# Changes to a minibinder against a Sphingomonas DUF6916 family protein

Target, a DUF6916 family protein from Sphingomonas (possibly a single domain): MTDVAIDRKELEDFEPHVGTTFSIVAEGLPPLPMLLEEIKALKHNSQDLRAPFDLIFRGNDELLPQGLYQFRHDAIGDVAIFIVPVAKGADGVRYCATFN

Starting minibinder, 93 residues: SEKERVRKAKILNKKLSPKIDKIAEAKSPKEAEKVIKEVEKVSKKHVDSKELIEKFMNSLREAVKKRKKMTPFEYKAALDIAMTRFLIKKFLN

Structure prediction before any mutation:
């Protein structure tokens, strides 16, 4: 029983949008498409405030460094998401975003 | 507020990222451990939770232990995931 003041998006907020494209937005740059490919529920232990999960995004071939990016989605709106590049494939770079 | 938490997460990420890079580039586990202790020192200036810091340090050490079973890309990702989970747990959870 810990922090109830955090306004965090939950797995259920993202689940209807698997297979849709978010955009990373930044001033002066064109939006960068980020396909939400998958949501992975993580093991929830008794100390977690909320159920943890990972999002897997696929971008283009440009490798973005790890960091906190502003994502935009028509249904969800704007959300700051921390991403880490985790795989390079022929169809783009994949990134992991953890919510815990 | 969320804006303030995001700001704090970005500040600490900027301070820690170069040190995570140094761990990734370390030539030996001993060199990596030296930098892990630097990461711990910086983290303690921004985060009061001994438990979160200990989990972060242990995650980095586990990645170093498993380095030879990973490509350089995978190893960097493992180190970055450790740091990201620490920052999210403290500031964005």
């Amino acid at each position: 029983m810990t922090d109830v003041a955090i306004d965090r998006k939950e797995l259920e907020d993202f689940e209807p949008h698997v297979g849709t494209t978010f955009s990373i937005v930044a001033e002066g740059l064109p939006p960068l498409p980020m396909l939400l490919e998958e949501i992975k529920a993580l093991k929830h232990n008794s100390q977690d405030l909320r159920a943890p999960f990972d999002l897997i995004f696929r971008g283009n071939d440009e490798l973005l460094p790890q960091g906190l990016y502003q994502f935009r989605h028509d249904a969800i709106g704007d959300v700051a998401i921390f991403i880490v590049p985790v795989a390079k494939g022929a169809d783009g770079v994949r990134y992991c975003a953890t919510f815990n | 507020s969320e804006k303030e938490r995001v700001r704090k997460a970005k500040i600490l990420n900027k301070k820690l990222s170069p040190k995570i890079d140094k761990i990734a580039e370390a030539k030996s586990p001993k060199e990596a451990e030296k930098v892990i202790k630097e990461v711990e020192k910086v983290s303690k200036k921004h985060v009061d939770s001994k438990e979160l810091i200990e989990k972060f340090m242990n995650s980095l050490r586990e990645a170093v232990k498993k380095r030879k079973k990973m490509t350089p890309f995978e190893y960097k990702a493992a180190l970055d995931i450790a740091m990201t989970r620490f920052l999210i747990k403290k500031f964005l959870n």

The site ran across the target's strands, including Leu68, Phe82, Val84 to Lys88 and Thr98, and took in the loop residues Gln66 and Asn100. The binder met it with helix 1, helix 4 and its C-terminal residue. All structures and binding effects here were computed, and none is an experimental finding.

## Trial 1: K89I

The K89I variant was predicted to perform worse against the target than the starting design. In helix 4, Lys89 had formed a salt bridge with the target's Asp48 and rested against Asn100. Isoleucine kept only the Asn100 contact, so the missing charge pair was the likely cost.

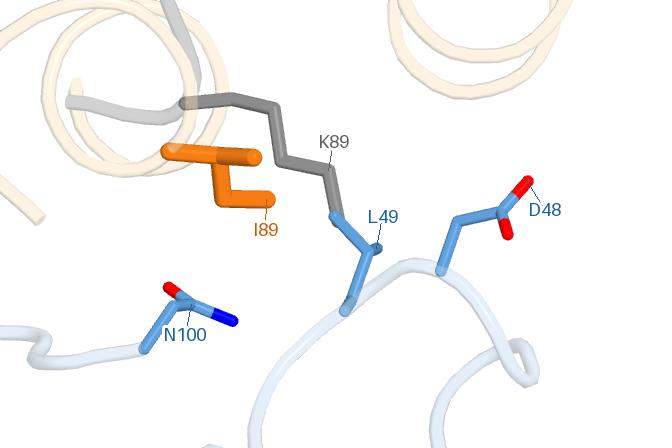
K89I beside the target's Asp48, Leu49 and Asn100, with the old side chain gray, the new one orange and target residues blue. In every panel, a dashed line is a polar contact in that particular model; the text goes by what most predictions agree on, which may be fewer bonds.

## Trial 2: M57K

Per the model, M57K probably left recognition of the target intact. Neither side chain made lasting contact with the target from this helix 3 position, and the change was not kept.

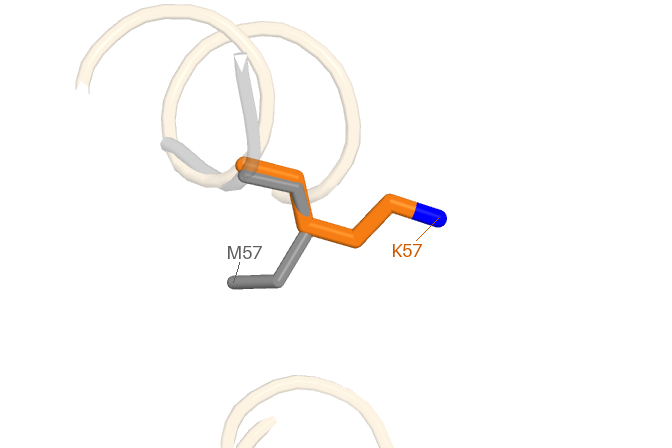
M57K, with no target residue near enough to draw.

## Trial 3: S17L and F73L

For the binder carrying S17L and F73L, predicted association was strongly disfavored relative to the starting design. The variant could not be placed reliably on the target. Ser17 in helix 1 had hydrogen-bonded to the target's Gln66, and Phe73 in helix 4 had covered Leu63 and Pro85 through Lys88. Leucine offers neither a hydroxyl nor a broad ring, so either change could have been responsible.

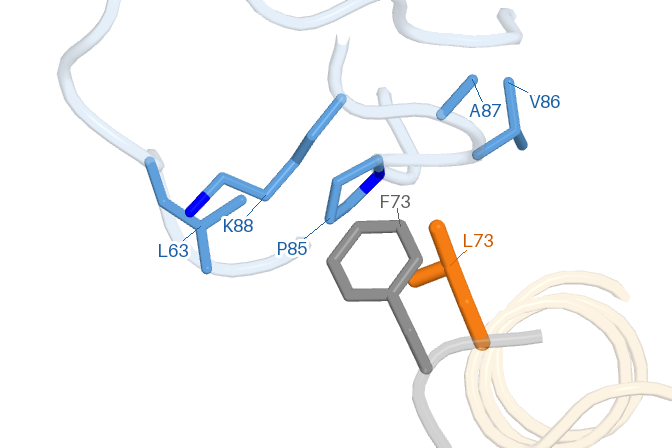
F73L with the target's Leu63 and Pro85 through Lys88.

## Trial 4: S17E and F73Y

Next to the starting design, the S17E and F73Y variant was predicted to bind far worse. Its position on the target was again uncertain. Glutamate may have been too long to replace serine beside the target's Gln66, or tyrosine's hydroxyl may have suited the largely nonpolar patch poorly.

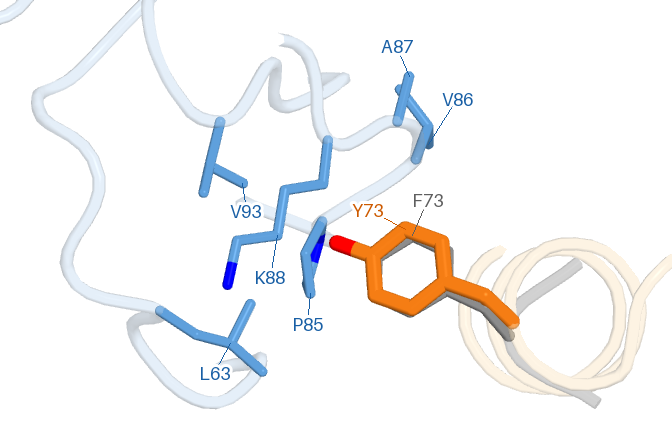
F73Y with the target's Leu63, Pro85 through Lys88, and Val93.

## Trial 5: R5K and N13F

R5K with N13F came out as probably much looser than the starting design. No dependable complex emerged. In helix 1, Arg5 had only grazed the target's Asp7, whereas Asn13 had hydrogen-bonded to Gln66 and leaned on Phe82. Swapping that amide for a bulky ring seemed the likelier cause, though it was not tested alone.

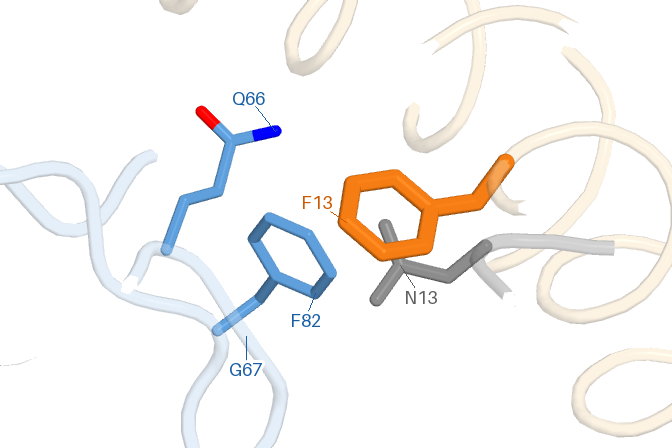
N13F near the target's Gln66, Gly67 and Phe82.

## Trial 6: V6A and K89H

Against the target, the V6A and K89H variant was predicted to perform far worse than the starting design. Its binding mode was unresolved. Alanine would reach less far than Val6 from helix 1 toward the target's Leu68, while the mostly neutral histidine would be a poor substitute for Lys89 opposite Asp48.

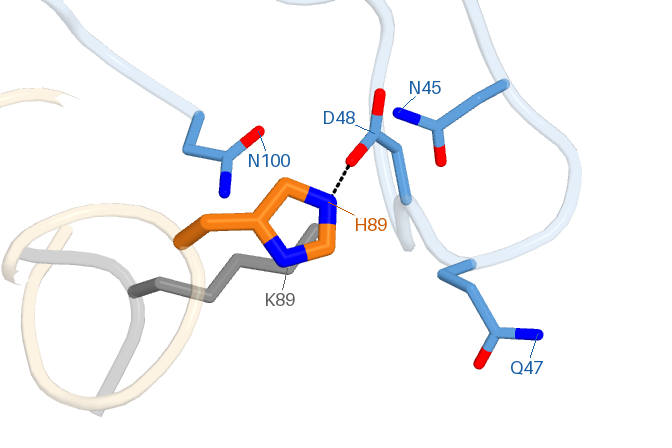
K89H with the target's Asn45, Gln47, Asp48 and Asn100.

## Trial 7: D80R

Per the model, D80R probably impaired recognition severely. This change alone left the binder without a reliable placement. Asp80 in helix 4 had sat against the target's Gln66 and Val84, where a long, oppositely charged side chain may not have fitted.

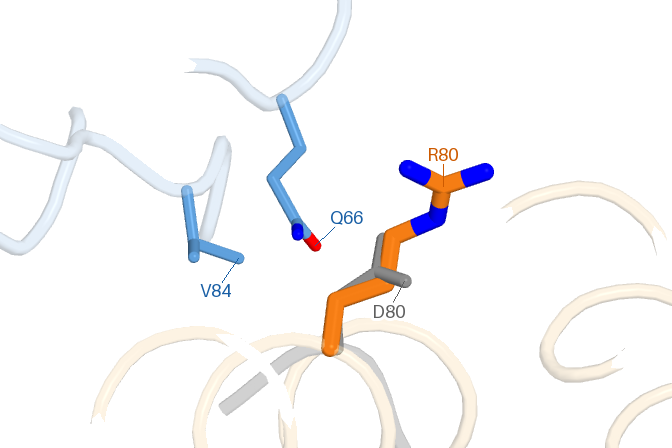
D80R beside the target's Gln66 and Val84.

## Trial 8: D80L and I88L

With D80L and I88L, predicted association was heavily disfavored relative to the starting design. The model settled on no clear arrangement. Leucine removed the small polar group at position 80 and moved the branch point at position 88, where isoleucine had touched the target's Phe82 and Thr98 from helix 4. A need for aspartate at 80 would fit trial 7, but the changes were not separated.

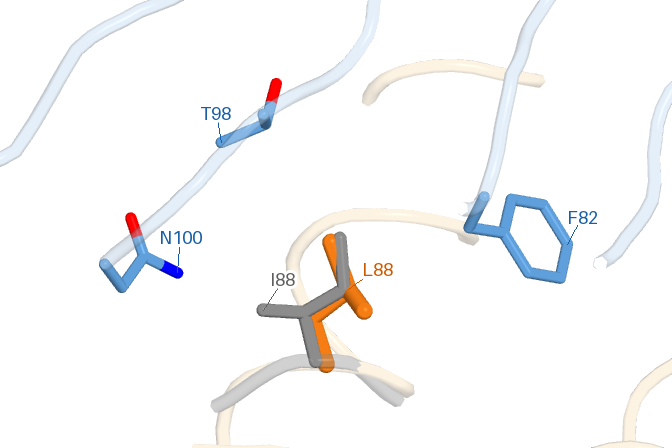
I88L with the target's Phe82, Thr98 and Asn100.

## Trial 9: E51D and N93E

Next to the starting design, the E51D and N93E variant was predicted to bind better. In helix 3, Glu51 had brushed the target's Gln47, and aspartate made no lasting contact. The terminal Asn93 had hydrogen-bonded to the backbone of the target's Asn100, and glutamate also touched and hydrogen-bonded to that residue. The binder's Thr84 gained a hydrogen bond to Gln66. Neither change could be credited alone, and both were carried forward in the best design so far.

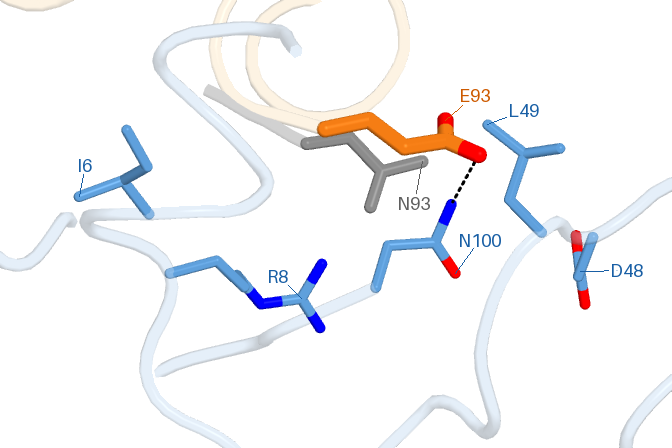
N93E with the target's Ile6, Arg8, Asp48, Leu49 and Asn100.

## Trial 10: A77P and K89H

A77P with K89H registered as probably far looser than the best design so far. The complex could not be modelled with confidence. Ala77 had lain against the target's Val86, and proline, lacking a backbone NH, may have distorted helix 4. Lys89, by now touching only Asn100, could also have mattered.

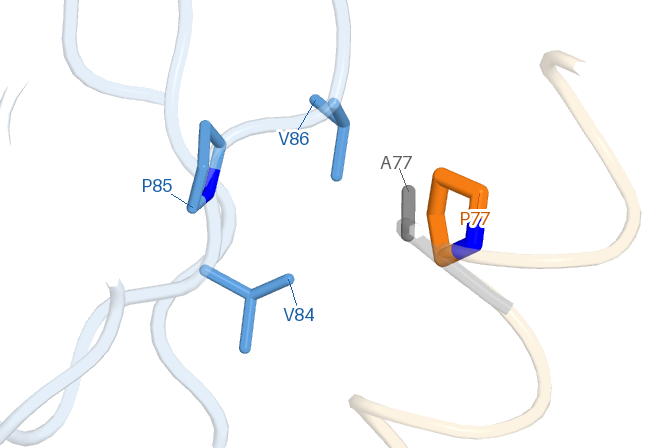
A77P beside the target's Val84, Pro85 and Val86.

## Trial 11: N13Q and I81M

The N13Q and I81M variant was predicted to perform far worse against the target than the best design so far. Gln13 kept asparagine's contacts with the target's Gln66 and Phe82, and Met81 in helix 4 added Cys96 to isoleucine's Val84 contact. Gln66 lost its hydrogen bond from the binder's Thr84 and gained one from Ser17. These contacts did not explain so large a drop.

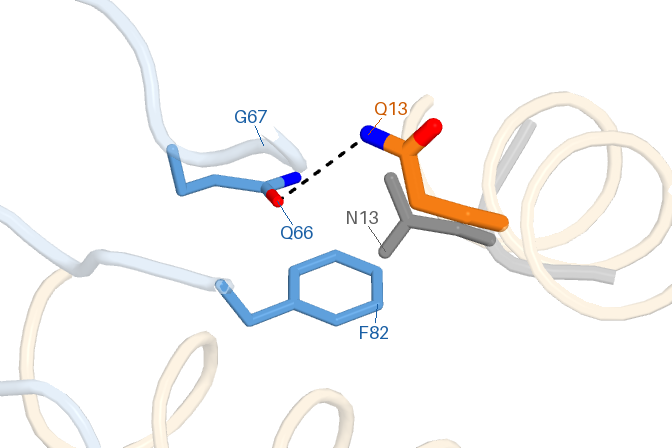
N13Q near the target's Gln66, Gly67 and Phe82.

## Trial 12: L92Y and E93D

Per the model, L92Y with E93D probably impaired recognition greatly. Tyr92, at the end of helix 4, met the target's Phe82 as leucine had. Asp93 lost glutamate's hydrogen bond to Asn100 and only skimmed that residue and Arg8. Gln66 again traded the binder's Thr84 for Ser17. A weaker terminal hold was one possible cause, and tyrosine's bulk another.

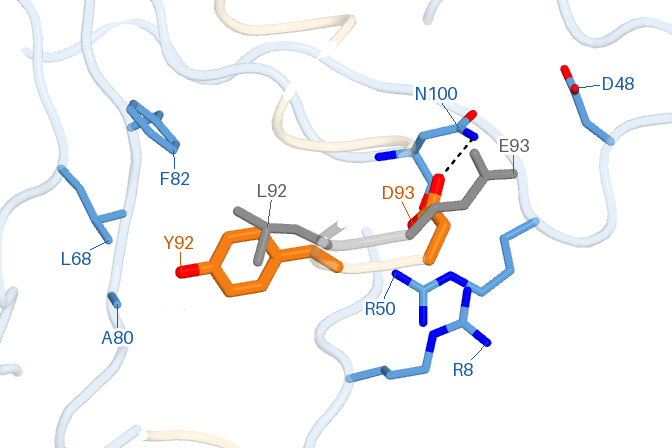
L92Y and E93D among the target's Arg8, Asp48, Arg50, Leu68, Ala80, Phe82 and Asn100.

## Trial 13: R5E

For the binder carrying R5E, predicted association was on par with the best design so far. Neither residue held a steady contact with the target, which probably explained why reversing the charge mattered little. Arg5 stayed.

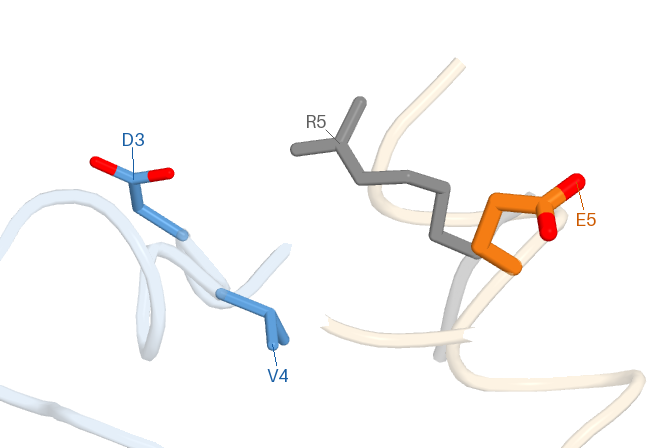
R5E near the target's Asp3 and Val4.

## Trial 14: F73Q and L92Y

Next to the best design so far, the F73Q and L92Y variant was predicted to bind far worse. No trustworthy placement was found. Polar glutamine would poorly replace the ring covering the target's Leu63 and Pro85 through Lys88, although Tyr92 near Phe82 may also have contributed.

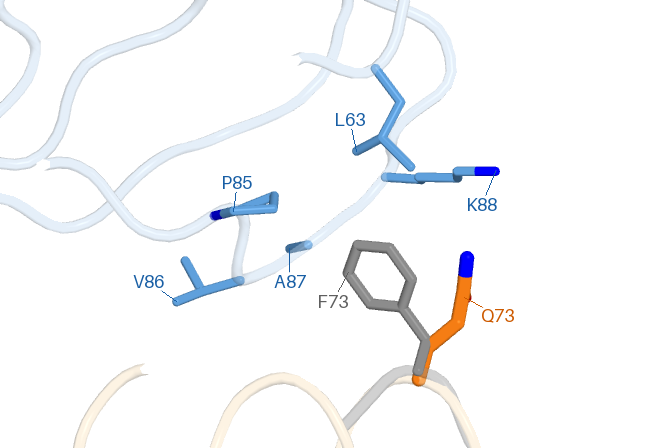
F73Q laid onto the earlier design's pose, with the target's Leu63 and Pro85 through Lys88.

## Trial 15: M57K and I88N

M57K with I88N emerged as probably tighter than the best design so far. Lys57 remained away from the target. Asn88 exchanged isoleucine's contacts with the target's Phe82 and Thr98 for a hydrogen bond to the Thr98 backbone. The binder's Ala9 reached Phe82, Arg85 reached Asn100, and Thr84 touched Gln66 without its hydrogen bond. Since M57K alone had been neutral on the starting design, the gain probably came from an amide satisfying the strand's backbone. Both changes were kept.

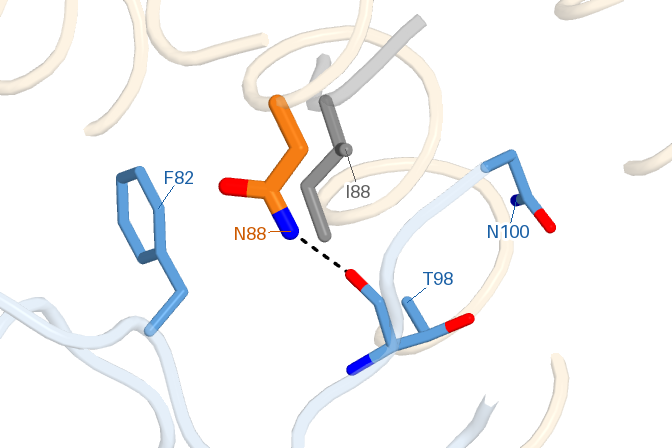
I88N with the target's Phe82, Thr98 and Asn100.

## Trial 16: R85T

Against the target, the R85T variant was predicted to perform worse than the best design so far. From helix 4, Arg85 had formed a salt bridge with the target's Asp54, hydrogen-bonded to Thr98 and touched Asn100. Threonine merely rested on Thr98, suggesting that arginine's reach and charge were useful.

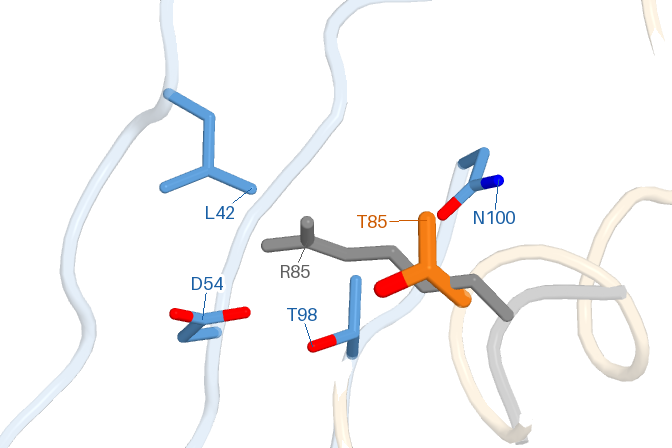
R85T with the target's Leu42, Asp54, Thr98 and Asn100.

## Trial 17: K10Q and L92F

Per the model, K10Q with L92F probably left recognition about the same. Gln10 in helix 1 kept lysine's contact with the target's Leu68, and Phe92 kept leucine's with Phe82. The binder's Arg85 lost touch with Asn100, and Glu93 with Arg50 and Phe99, at no evident net cost. Neither change was kept.

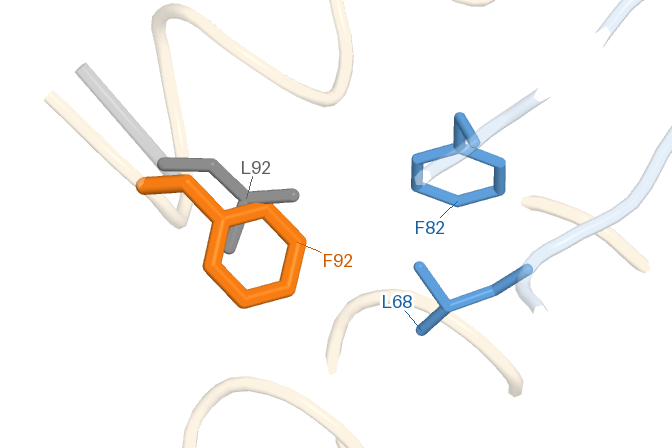
L92F beside the target's Leu68 and Phe82.

## Trial 18: E93N

For the binder carrying E93N, predicted association was favored over the best design so far. Like glutamate, the restored asparagine touched the target's Phe99 and hydrogen-bonded to the Asn100 backbone, but it also hydrogen-bonded to Arg50. A hydrogen bond to Thr98 passed from the binder's Arg85 to Asn88, Arg85 gained a backbone hydrogen bond with Asn100, and Ile81 reached Cys96. This richer network may have explained the gain, and the change was kept.

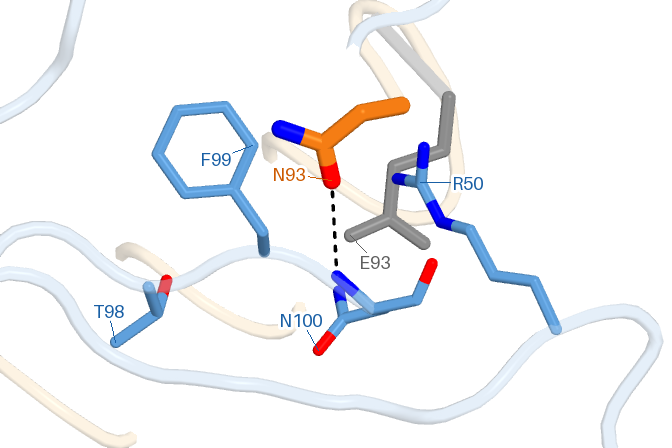
E93N with the target's Arg50, Thr98, Phe99 and Asn100.

## The resulting design

The best design overall came from trial 18 and differed from the start by E51D, M57K and I88N. It was predicted to bind far better than the start, with a confidently modelled interface.

Final sequence: SEKERVRKAKILNKKLSPKIDKIAEAKSPKEAEKVIKEVEKVSKKHVDSKDLIEKFKNSLREAVKKRKKMTPFEYKAALDIAMTRFLNKKFLN

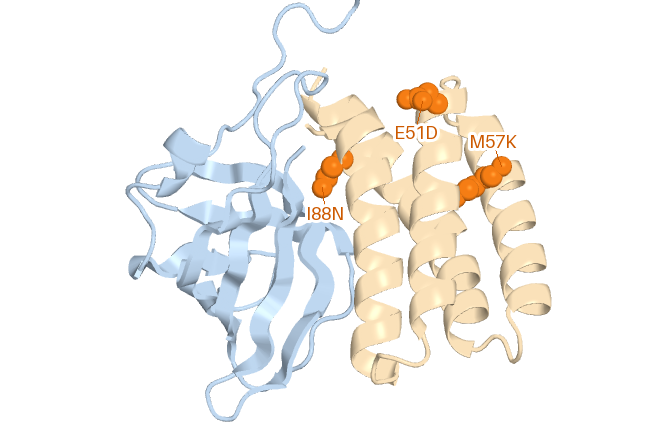
The final complex, with the target pale blue, the binder pale orange and side chains differing from the start as orange spheres.

## What the predictions favored

The predictions favored a binder whose helix 4 combined nonpolar cover with well-placed polar groups. Phe73, Ala77, Ile81, Thr84, Leu87 and Leu92 covered the target's surface from Phe82 to Lys88. Every variant replacing Phe73 fared far worse, though each carried a second change. Around the target's Gln66, the preferred side chains were short and polar: Asn13, Ser17 and Asp80, with direct evidence only for Asp80.

Near the target's C-terminus, the model favored a long cation at binder position 85 for Asp54, lysine at 89, and small amides at 88 and 93 to hydrogen-bond with Thr98, Arg50 and Asn100. Binder positions 5 and 57 tolerated changes in charge. The predictions argued against arginine at 80 and against short, uncharged replacements at 85 or 89. Less certainly, they also disfavored proline at 77, larger residues at 13 or 17, and tyrosine at 92.